# Mutating a nanobody against a cupin domain protein

An arginine, with its long, positively charged side chain, sits on a loop at one edge of this binding site. Beside it run strands bearing small and branched hydrophobic residues, a proline, histidines and a glutamate. The target is a cupin domain-containing protein from Pseudomonadota, and the binder is a 115-residue nanobody. Every complex described here is a model, and every binding outcome is a prediction drawn from those models.

Target sequence: MSTPNPTQADHGTTAPRAFIAPAQLMNWNDLPREKMRPGIERAGFGGDHVLCQFAWVQPGATLRPHSHDFDQLVVVVEGECIFHVGGVPHACRPGSLLRVPPHTEHYIEVVGDKPVFEIDLFAPVREDYAHLMDHQREPAA

Starting nanobody: QVQLVESGGGLVQAGGSLRLSCAASGFTFRILMTAWYRQAPGKEREWVAAILYDFGINKYADSVKGRFTISRDNAKNTVYLQMNSLKPEDTAVYYCYVESSSNYWGQGTQVTVSA

Co-folded model of the target and the binder:
């Protein structure tokens, strides 16, 4: 069910462009990637209510603490890292699951010389990350 | 059943030292991290130091770097916090915390640093 975000009342919100198809099948290796910073690439895939951000983080990539006002779930798929949440380090490896609470600073630190591949799940869709789903939507006129 | 037993707290003058111990028992799953937290009167509990077992890495809060050292004795399943150059601001209840199959807390040990 597409329920509007209650915090967006009274704004002239532009409706999102339609998805290209009702169902979409892709492999994360084929997603278009954008470079966030040296050593960090990301991609997105999602729907009306959920966004997955895929991140590829190289050893030595710049650490940048950030926070947001919603939950984040992290899945580590490849590599080893320390995920810092509220200043507390958590050792992560393939299969690690981590919940990042709202309003909590966090960042990743790659351990060793192997890259990390990890997935961040957000619900509802973050407006500032919505462009990561542009490849799933009809082109702008 | 999992048990974490802290010891080594006490009263010490500023500039002094204490060594805290956290003895762990009853774990059936691998311990991933052991950490120390502290809670001063009227403040939120805060992280102090951690040992990340699989990586062989120790991490410290900025407020204690250079003064505190975390270490472990695998034969005794015990983690230590060596606290040097203690300040009145270090006064708190110190808690042992373990990440394994779940999250476990000790009962805490009081550290009091007098001016």
């Amino acid at each position: 069910m597409s329920t509007p975000n209650p915090t967006q009342a009274d704004h002239g919100t532009t409706a999102p462009r339609a998805f290209i198809a009702p169902a979409q099948l892709m492999n994360w290796n084929d997603l278009p990637r954008e470079k966030m910073r040296p050593g960090i690439e990301r991609a997105g895939f999602g729907g009306d209510h959920v966004l997955c951000q895929f991140a590829w983080v190289q050893p030595g990539a710049t650490l940048r603490p950030h926070s947001h006002d919603f939950d984040q779930l992290v899945v580590v798929v490849e590599g080893e890292c320390i995920f810092h949440v509220g200043g507390v380090p958590h050792a992560c490896r393939p299969g690690s699951l981590l919940r990042v609470p709202p309003h909590t600073e966090h960042y990743i630190e790659v351990v060793g010389d192997k890259p990390v591949f990890e997935i961040d799940l957000f619900a509802p869709v973050r407006e500032d990350y919505a462009h990561l789903m542009d490849h799933q939507r009809e082109p702008a006129a | 059943q999992v048990q974490l037993v802290e010891s080594g707290g006490g009263l010490v003058q500023a500039g002094g030292s204490l060594r805290l111990s956290c003895a762990a028992s009853g774990f059936t799953f691998r311990i991933l991290m052991t950490a120390w937290y502290r809670q001063a009167p009227g403040k939120e509990r805060e992280w102090v130091a951690a040992i990340l077992y699989d990586f062989g890495i120790n991490k410290y809060a900025d407020s204690v770097k250079g003064r505190f050292t975390i270490s472990r004795d695998n034969a005794k399943n015990t983690v230590y916090l060596q606290m040097n150059s203690l300040k009145p601001e270090d006064t708190a209840v110190y808690y042992c915390y373990v990440e394994s199959s779940s999250n476990y807390w000790g009962q805490g040990t009081q550290v009091t640093v007098s001016a």

Numbering runs sequentially along each chain, without an antibody scheme. At the start, the binder's CDR2 residues Leu52, Phe55 and Ile57 gather around target Ile82, while framework Trp47 lies over target Gly87, Val88 and Pro89. Binder Asp54 forms a salt bridge with target Arg93, as binder Lys59 does with target Glu109, and Glu99 in CDR3 hydrogen-bonds to target His90. All mutations are in the binder.

## Round 1: Leu52Ile, Ile57Tyr and Glu99Leu

This trio ranks far lower than the starting design. The variant cannot be placed reliably, so its contacts are unknown. The mutations alter two side chains touching target Ile82 and remove the group that bonds to His90, and their effects cannot be separated here.

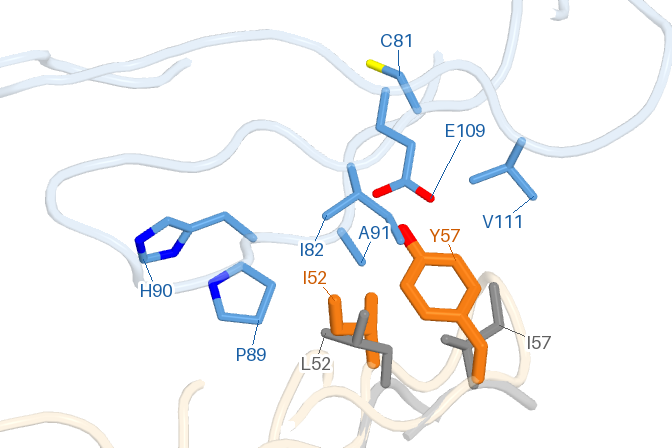
Leu52Ile and Ile57Tyr are laid onto the earlier pose near target Ile82, Ala91 and Val111, with old side chains gray, new ones orange and target residues blue. These views use one predicted model apiece and draw its polar contacts as dashes; the text goes by what most predictions agree on, which may be fewer bonds.

## Round 2: Asp54Ile

Asp54Ile outperforms the starting design in silico and becomes the running best. The salt bridge to target Arg93 gives way to a nonpolar contact with Ala91, and binder Ile57 loses touch with target Val111. Salt bridges must compete with water, so this one may have been worth less than the hydrophobic contact replacing it.

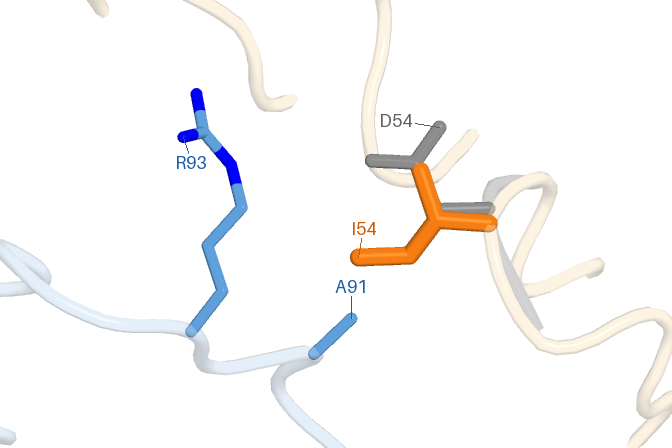
Asp54Ile is shown with target Ala91 and Arg93.

## Round 3: Ile54Phe, Phe55Ile and Lys59Arg

Together, these score far below the running best, and no dependable pose emerges. Binder Phe55 had reached across target Glu80, Cys81, Ile82, Ala91 and Val111. Losing that broad contact could be costly, but so could the added bulk at 54 or 59.

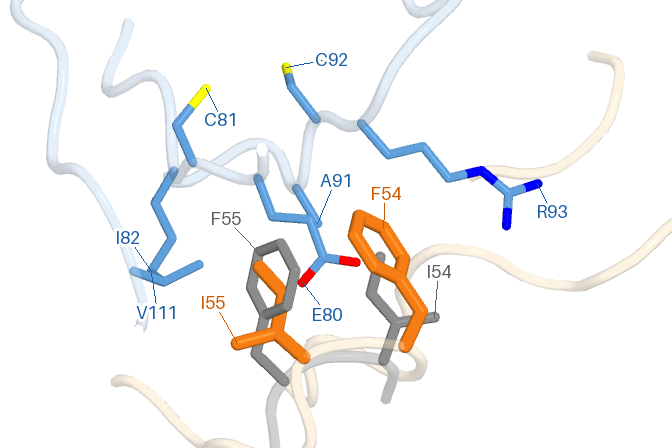
Phe55Ile and Ile54Phe appear with target Glu80, Ile82, Ala91, Arg93 and Val111.

## Round 4: Leu32Tyr, Leu52Val and Glu99Asp

This combination is expected to be a much weaker binder. Its placement is too uncertain to interpret. Valine shortens the side chain touching target Ile82, Pro89 and Ala91, aspartate shortens the reach to His90, and tyrosine adds bulk beside Arg93. Any of these could contribute.

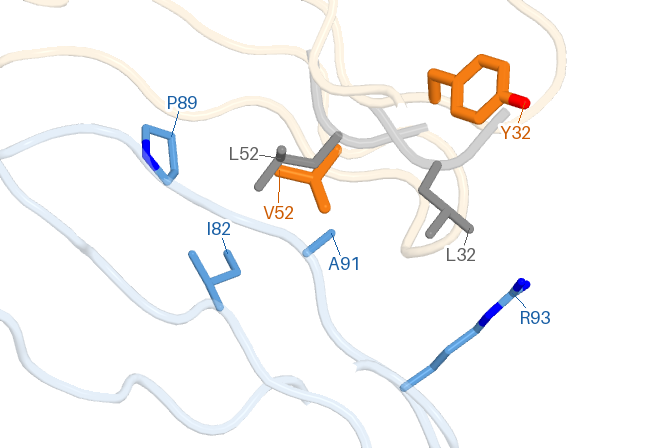
Leu52Val and Leu32Tyr are drawn with target Ile82, Pro89, Ala91 and Arg93.

## Round 5: Leu32Arg, Phe55Arg and Glu99Lys

The triple mutant underperforms badly in silico and has no trustworthy binding position. It introduces positive charge beside target Arg93, on the hydrophobic patch around Ile82 and opposite His90. Repulsion and the cost of burying charge are plausible causes, though neither is isolated.

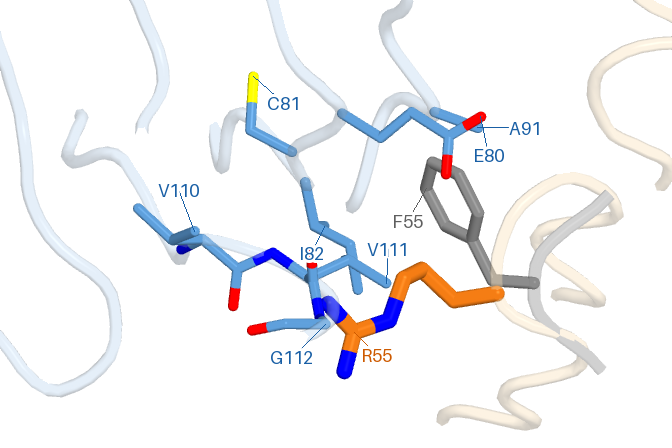
Phe55Arg is laid onto the earlier pose near target Glu80, Ile82, Ala91 and Val111.

## Round 6: Phe55Ile

On its own, Phe55Ile ranks far lower than the running best. The model again fails to settle on a pose, so this mutation alone could account for round 3. Isoleucine is hydrophobic, but it branches near the backbone and probably cannot cover what a flat ring does.

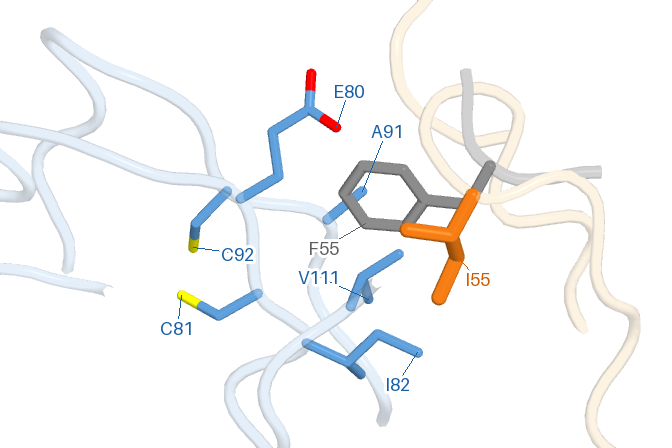
Phe55Ile is overlaid on the earlier pose beside target Glu80, Ile82, Ala91 and Val111.

## Round 7: Phe55Met

Methionine at 55 also scores far below the running best. There is no reliable complex to inspect. Since methionine is long and unbranched, the result suggests that reach alone cannot substitute for a broad, rigid ring.

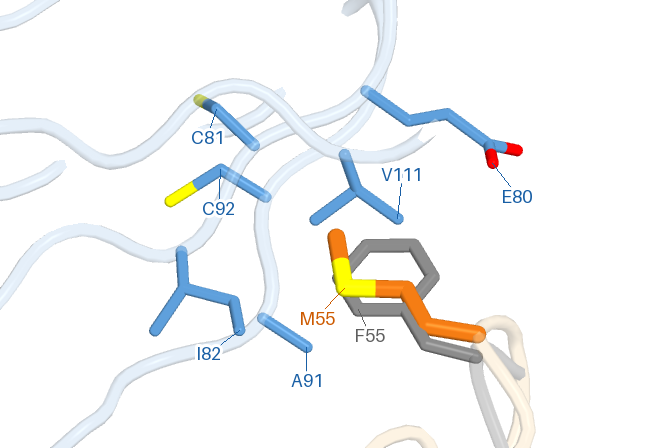
Phe55Met is shown with target Glu80, Cys81, Ile82, Ala91 and Val111.

## Round 8: Phe55Val

With Phe55Val, the nanobody is expected to be a far weaker binder. Valine retains target Ile82 and Val111 but gives up Glu80, Cys81 and Ala91. The pose shifts, taking binder Leu52 and Ile54 off target Ala91. New contacts, including a salt bridge from binder Arg30 to target Glu80, apparently do not compensate.

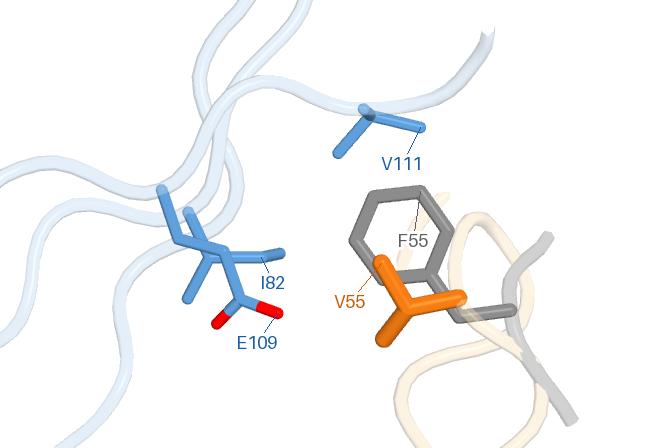
Phe55Val appears near target Ile82, Glu109 and Val111, with the old binder laid onto the new pose.

## Round 9: Glu99Leu

Glu99Leu underperforms by a wide margin in silico, enough to explain round 1 without the other two mutations. No credible pose remains. Leucine is similar to glutamate in size but cannot hydrogen-bond through its side chain, which points to the bond with target His90 as an anchor.

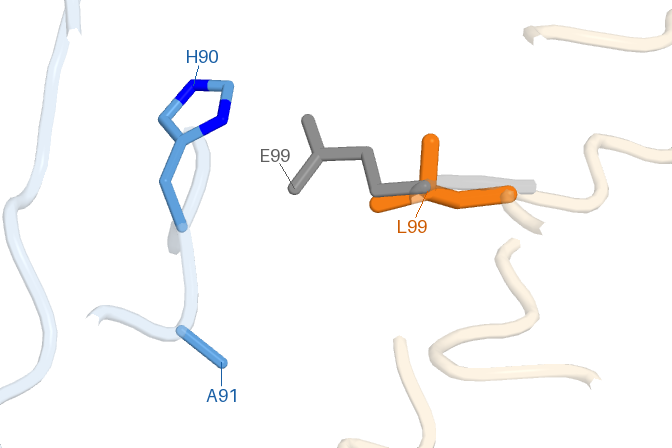
Glu99Leu is drawn with target His90 and Ala91.

## Round 10: Lys59Tyr

Lys59Tyr ranks higher and joins Ile54 in the running best. Lysine touched target Pro89 and paired with Glu109. Tyrosine keeps the Pro89 contact, adds Ile82 and His84, and hydrogen-bonds to Glu109, while binder Ala50 now meets target Pro89 too. The ring seems to cover surface that the slender lysine left unused.

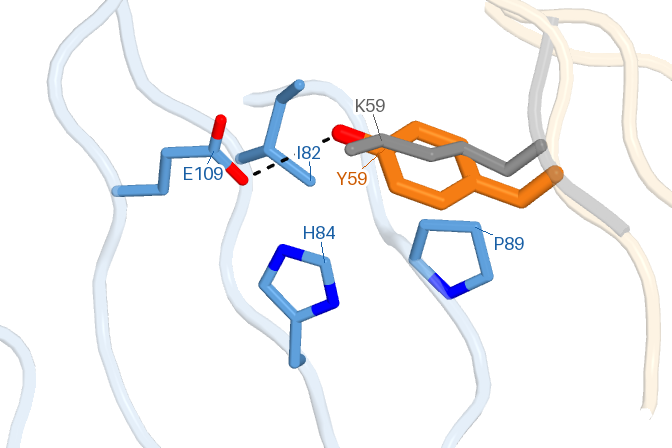
Lys59Tyr is shown with target Ile82, His84, Pro89 and Glu109.

## Round 11: Tyr59Phe

Tyr59Phe scores about level with the running best, so tyrosine stays. Phenylalanine loses the hydrogen bond to target Glu109 but preserves the contacts with Ile82, His84 and Pro89. The benefit at 59 therefore probably comes from the ring, with little owed to the hydroxyl.

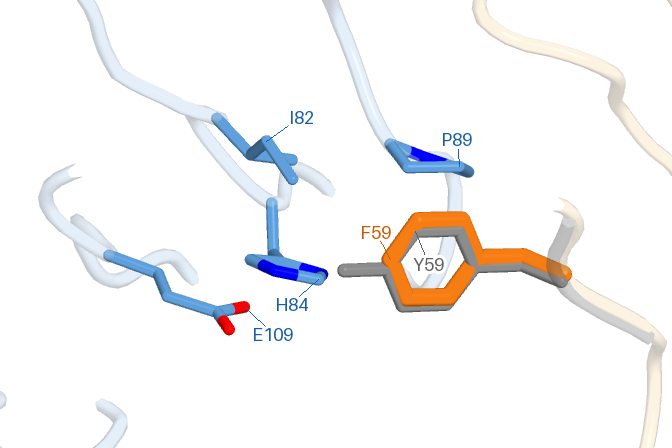
Tyr59Phe appears beside target Ile82, His84, Pro89 and Glu109.

## Round 12: Phe55Leu

Leucine at 55 ranks far lower. Like valine, it reaches only target Ile82 and Val111. The losses spread: binder Leu32 leaves target Arg93, and binder Tyr59 parts from target Ile82 and Glu109. The phenylalanine may help seat the neighboring side chains as well as making its own contacts.

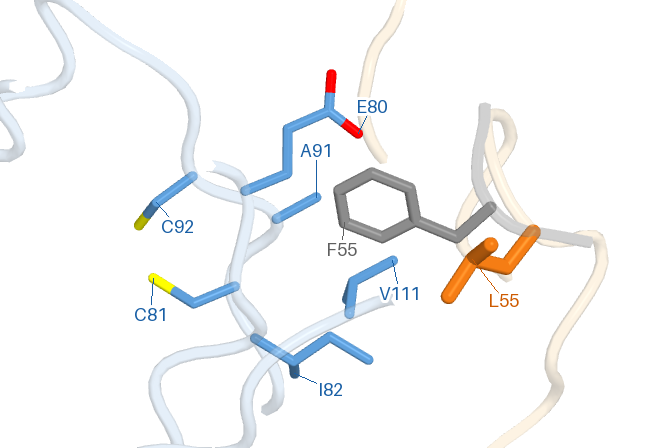
Phe55Leu is drawn with target Glu80, Cys81, Ile82, Ala91 and Val111.

## Round 13: Phe29Ser, Arg30Gln and Leu32Met

These CDR1 mutations are expected to give a stronger binder, and all three enter the running best. Arg30 had put a positive charge close to target Arg93, whereas neutral Gln30 rests against it. Met32 keeps leucine's contact with Arg93 and extends to Ala91. Position 29 makes no lasting contact before or after. Reduced repulsion and a closer fit are both reasonable explanations, but the credit belongs to the set.

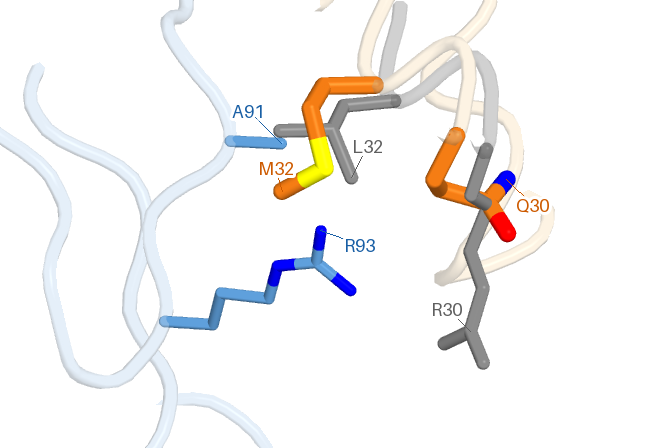
Leu32Met and Arg30Gln are shown with target Ala91 and Arg93.

## Round 14: Leu52Gly

Leu52Gly scores far below the running best. Removing the side chain forfeits its contacts with target Ile82, Pro89 and Ala91. Binder Met33 picks up the latter two, but binder Phe55 loses Ala91 and Ala50 loses Pro89. Glycine probably leaves a central gap that its neighbors fill poorly, and it may loosen the backbone.

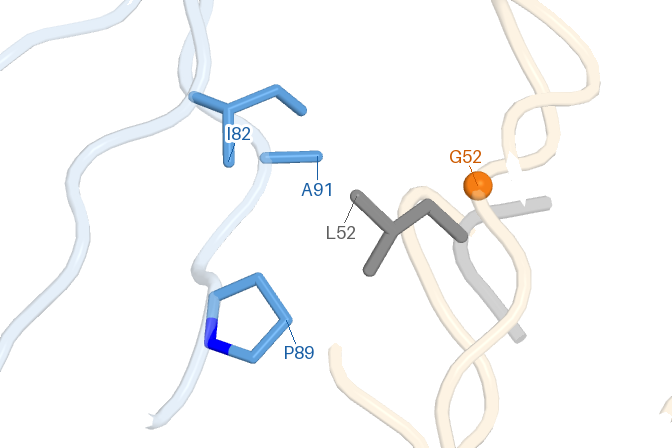
Leu52Gly appears with target Ile82, Pro89 and Ala91.

## Round 15: Glu99Tyr

In silico, Glu99Tyr underperforms heavily. Tyrosine can form hydrogen bonds, yet here it holds no stable contact with target His90 or any other target residue. Binder Met32 also leaves target Ala91, which binder Ile54 now touches instead. Alongside Glu99Leu, this suggests that His90 needs a polar partner of the right length and geometry.

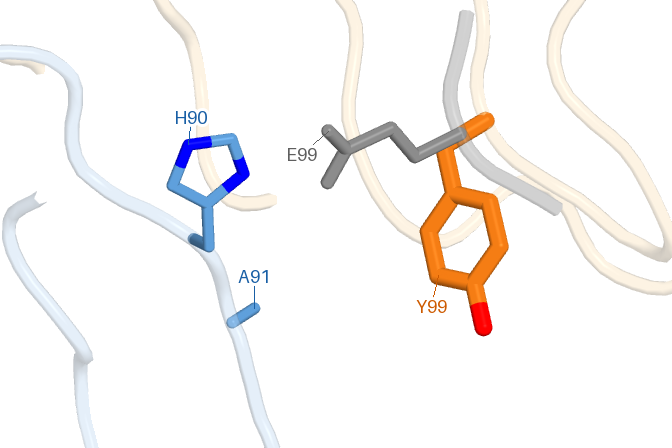
Glu99Tyr is drawn beside target His90 and Ala91.

## Round 16: Ser29Phe, Asn58Pro and Tyr59Lys

This set ranks lower than the running best and is not kept. Lysine restores the salt bridge to target Glu109 but surrenders Ile82 and His84, while binder Met32 gains target Cys92. Positions 29 and 58 have no persistent target contact in either design. Losing the ring is a likely cause, consistent with round 10, although proline could also strain CDR2.

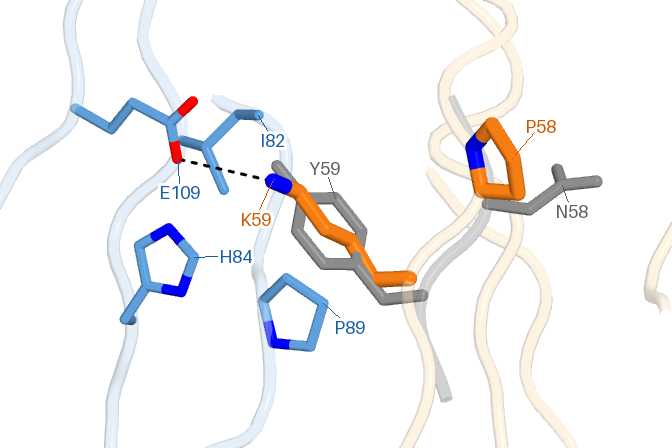
Tyr59Lys and Asn58Pro are shown with target Ile82, His84, Pro89 and Glu109.

## The overall best design

The round 13 design is the best overall, carrying Phe29Ser, Arg30Gln, Leu32Met, Asp54Ile and Lys59Tyr. It ranks far higher than the start, and its interface is predicted with confidence.

Final nanobody: QVQLVESGGGLVQAGGSLRLSCAASGFTSQIMMTAWYRQAPGKEREWVAAILYIFGINYYADSVKGRFTISRDNAKNTVYLQMNSLKPEDTAVYYCYVESSSNYWGQGTQVTVSA

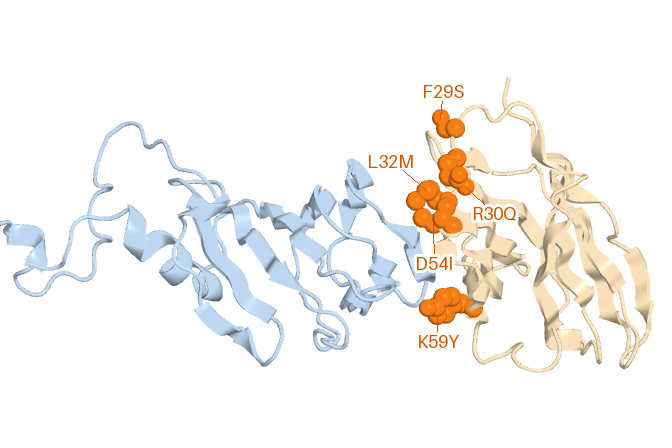
The whole final complex shows the target in pale blue and the binder in pale orange, with side chains that differ from the start as orange spheres.

## What this target wants from a binder

The predictions favor broad hydrophobic coverage of target Ile82, Pro89 and Ala91. Binder Phe55 and Leu52 carry the center, and no aliphatic replacement tried at 55 stands in for the ring. Position 59 prefers an aromatic, either tyrosine or phenylalanine, against target Ile82, His84 and Pro89. Trp47 and Ala50 also cover Pro89, though neither is mutated here.

The polar contact to preserve is binder Glu99 with target His90. Near target Arg93, the models favor neutral Gln30 and Met32, tested only together with Ser29. Isoleucine is preferred to aspartate at 54, although it has no steady target contact in the final model.

On these predictions, avoid shrinking Phe55, stripping the side chain from Leu52 or replacing Glu99, and be wary of positive charge beside Arg93. A salt bridge is not automatically worth keeping: the design ranks higher after giving up each of the two it starts with.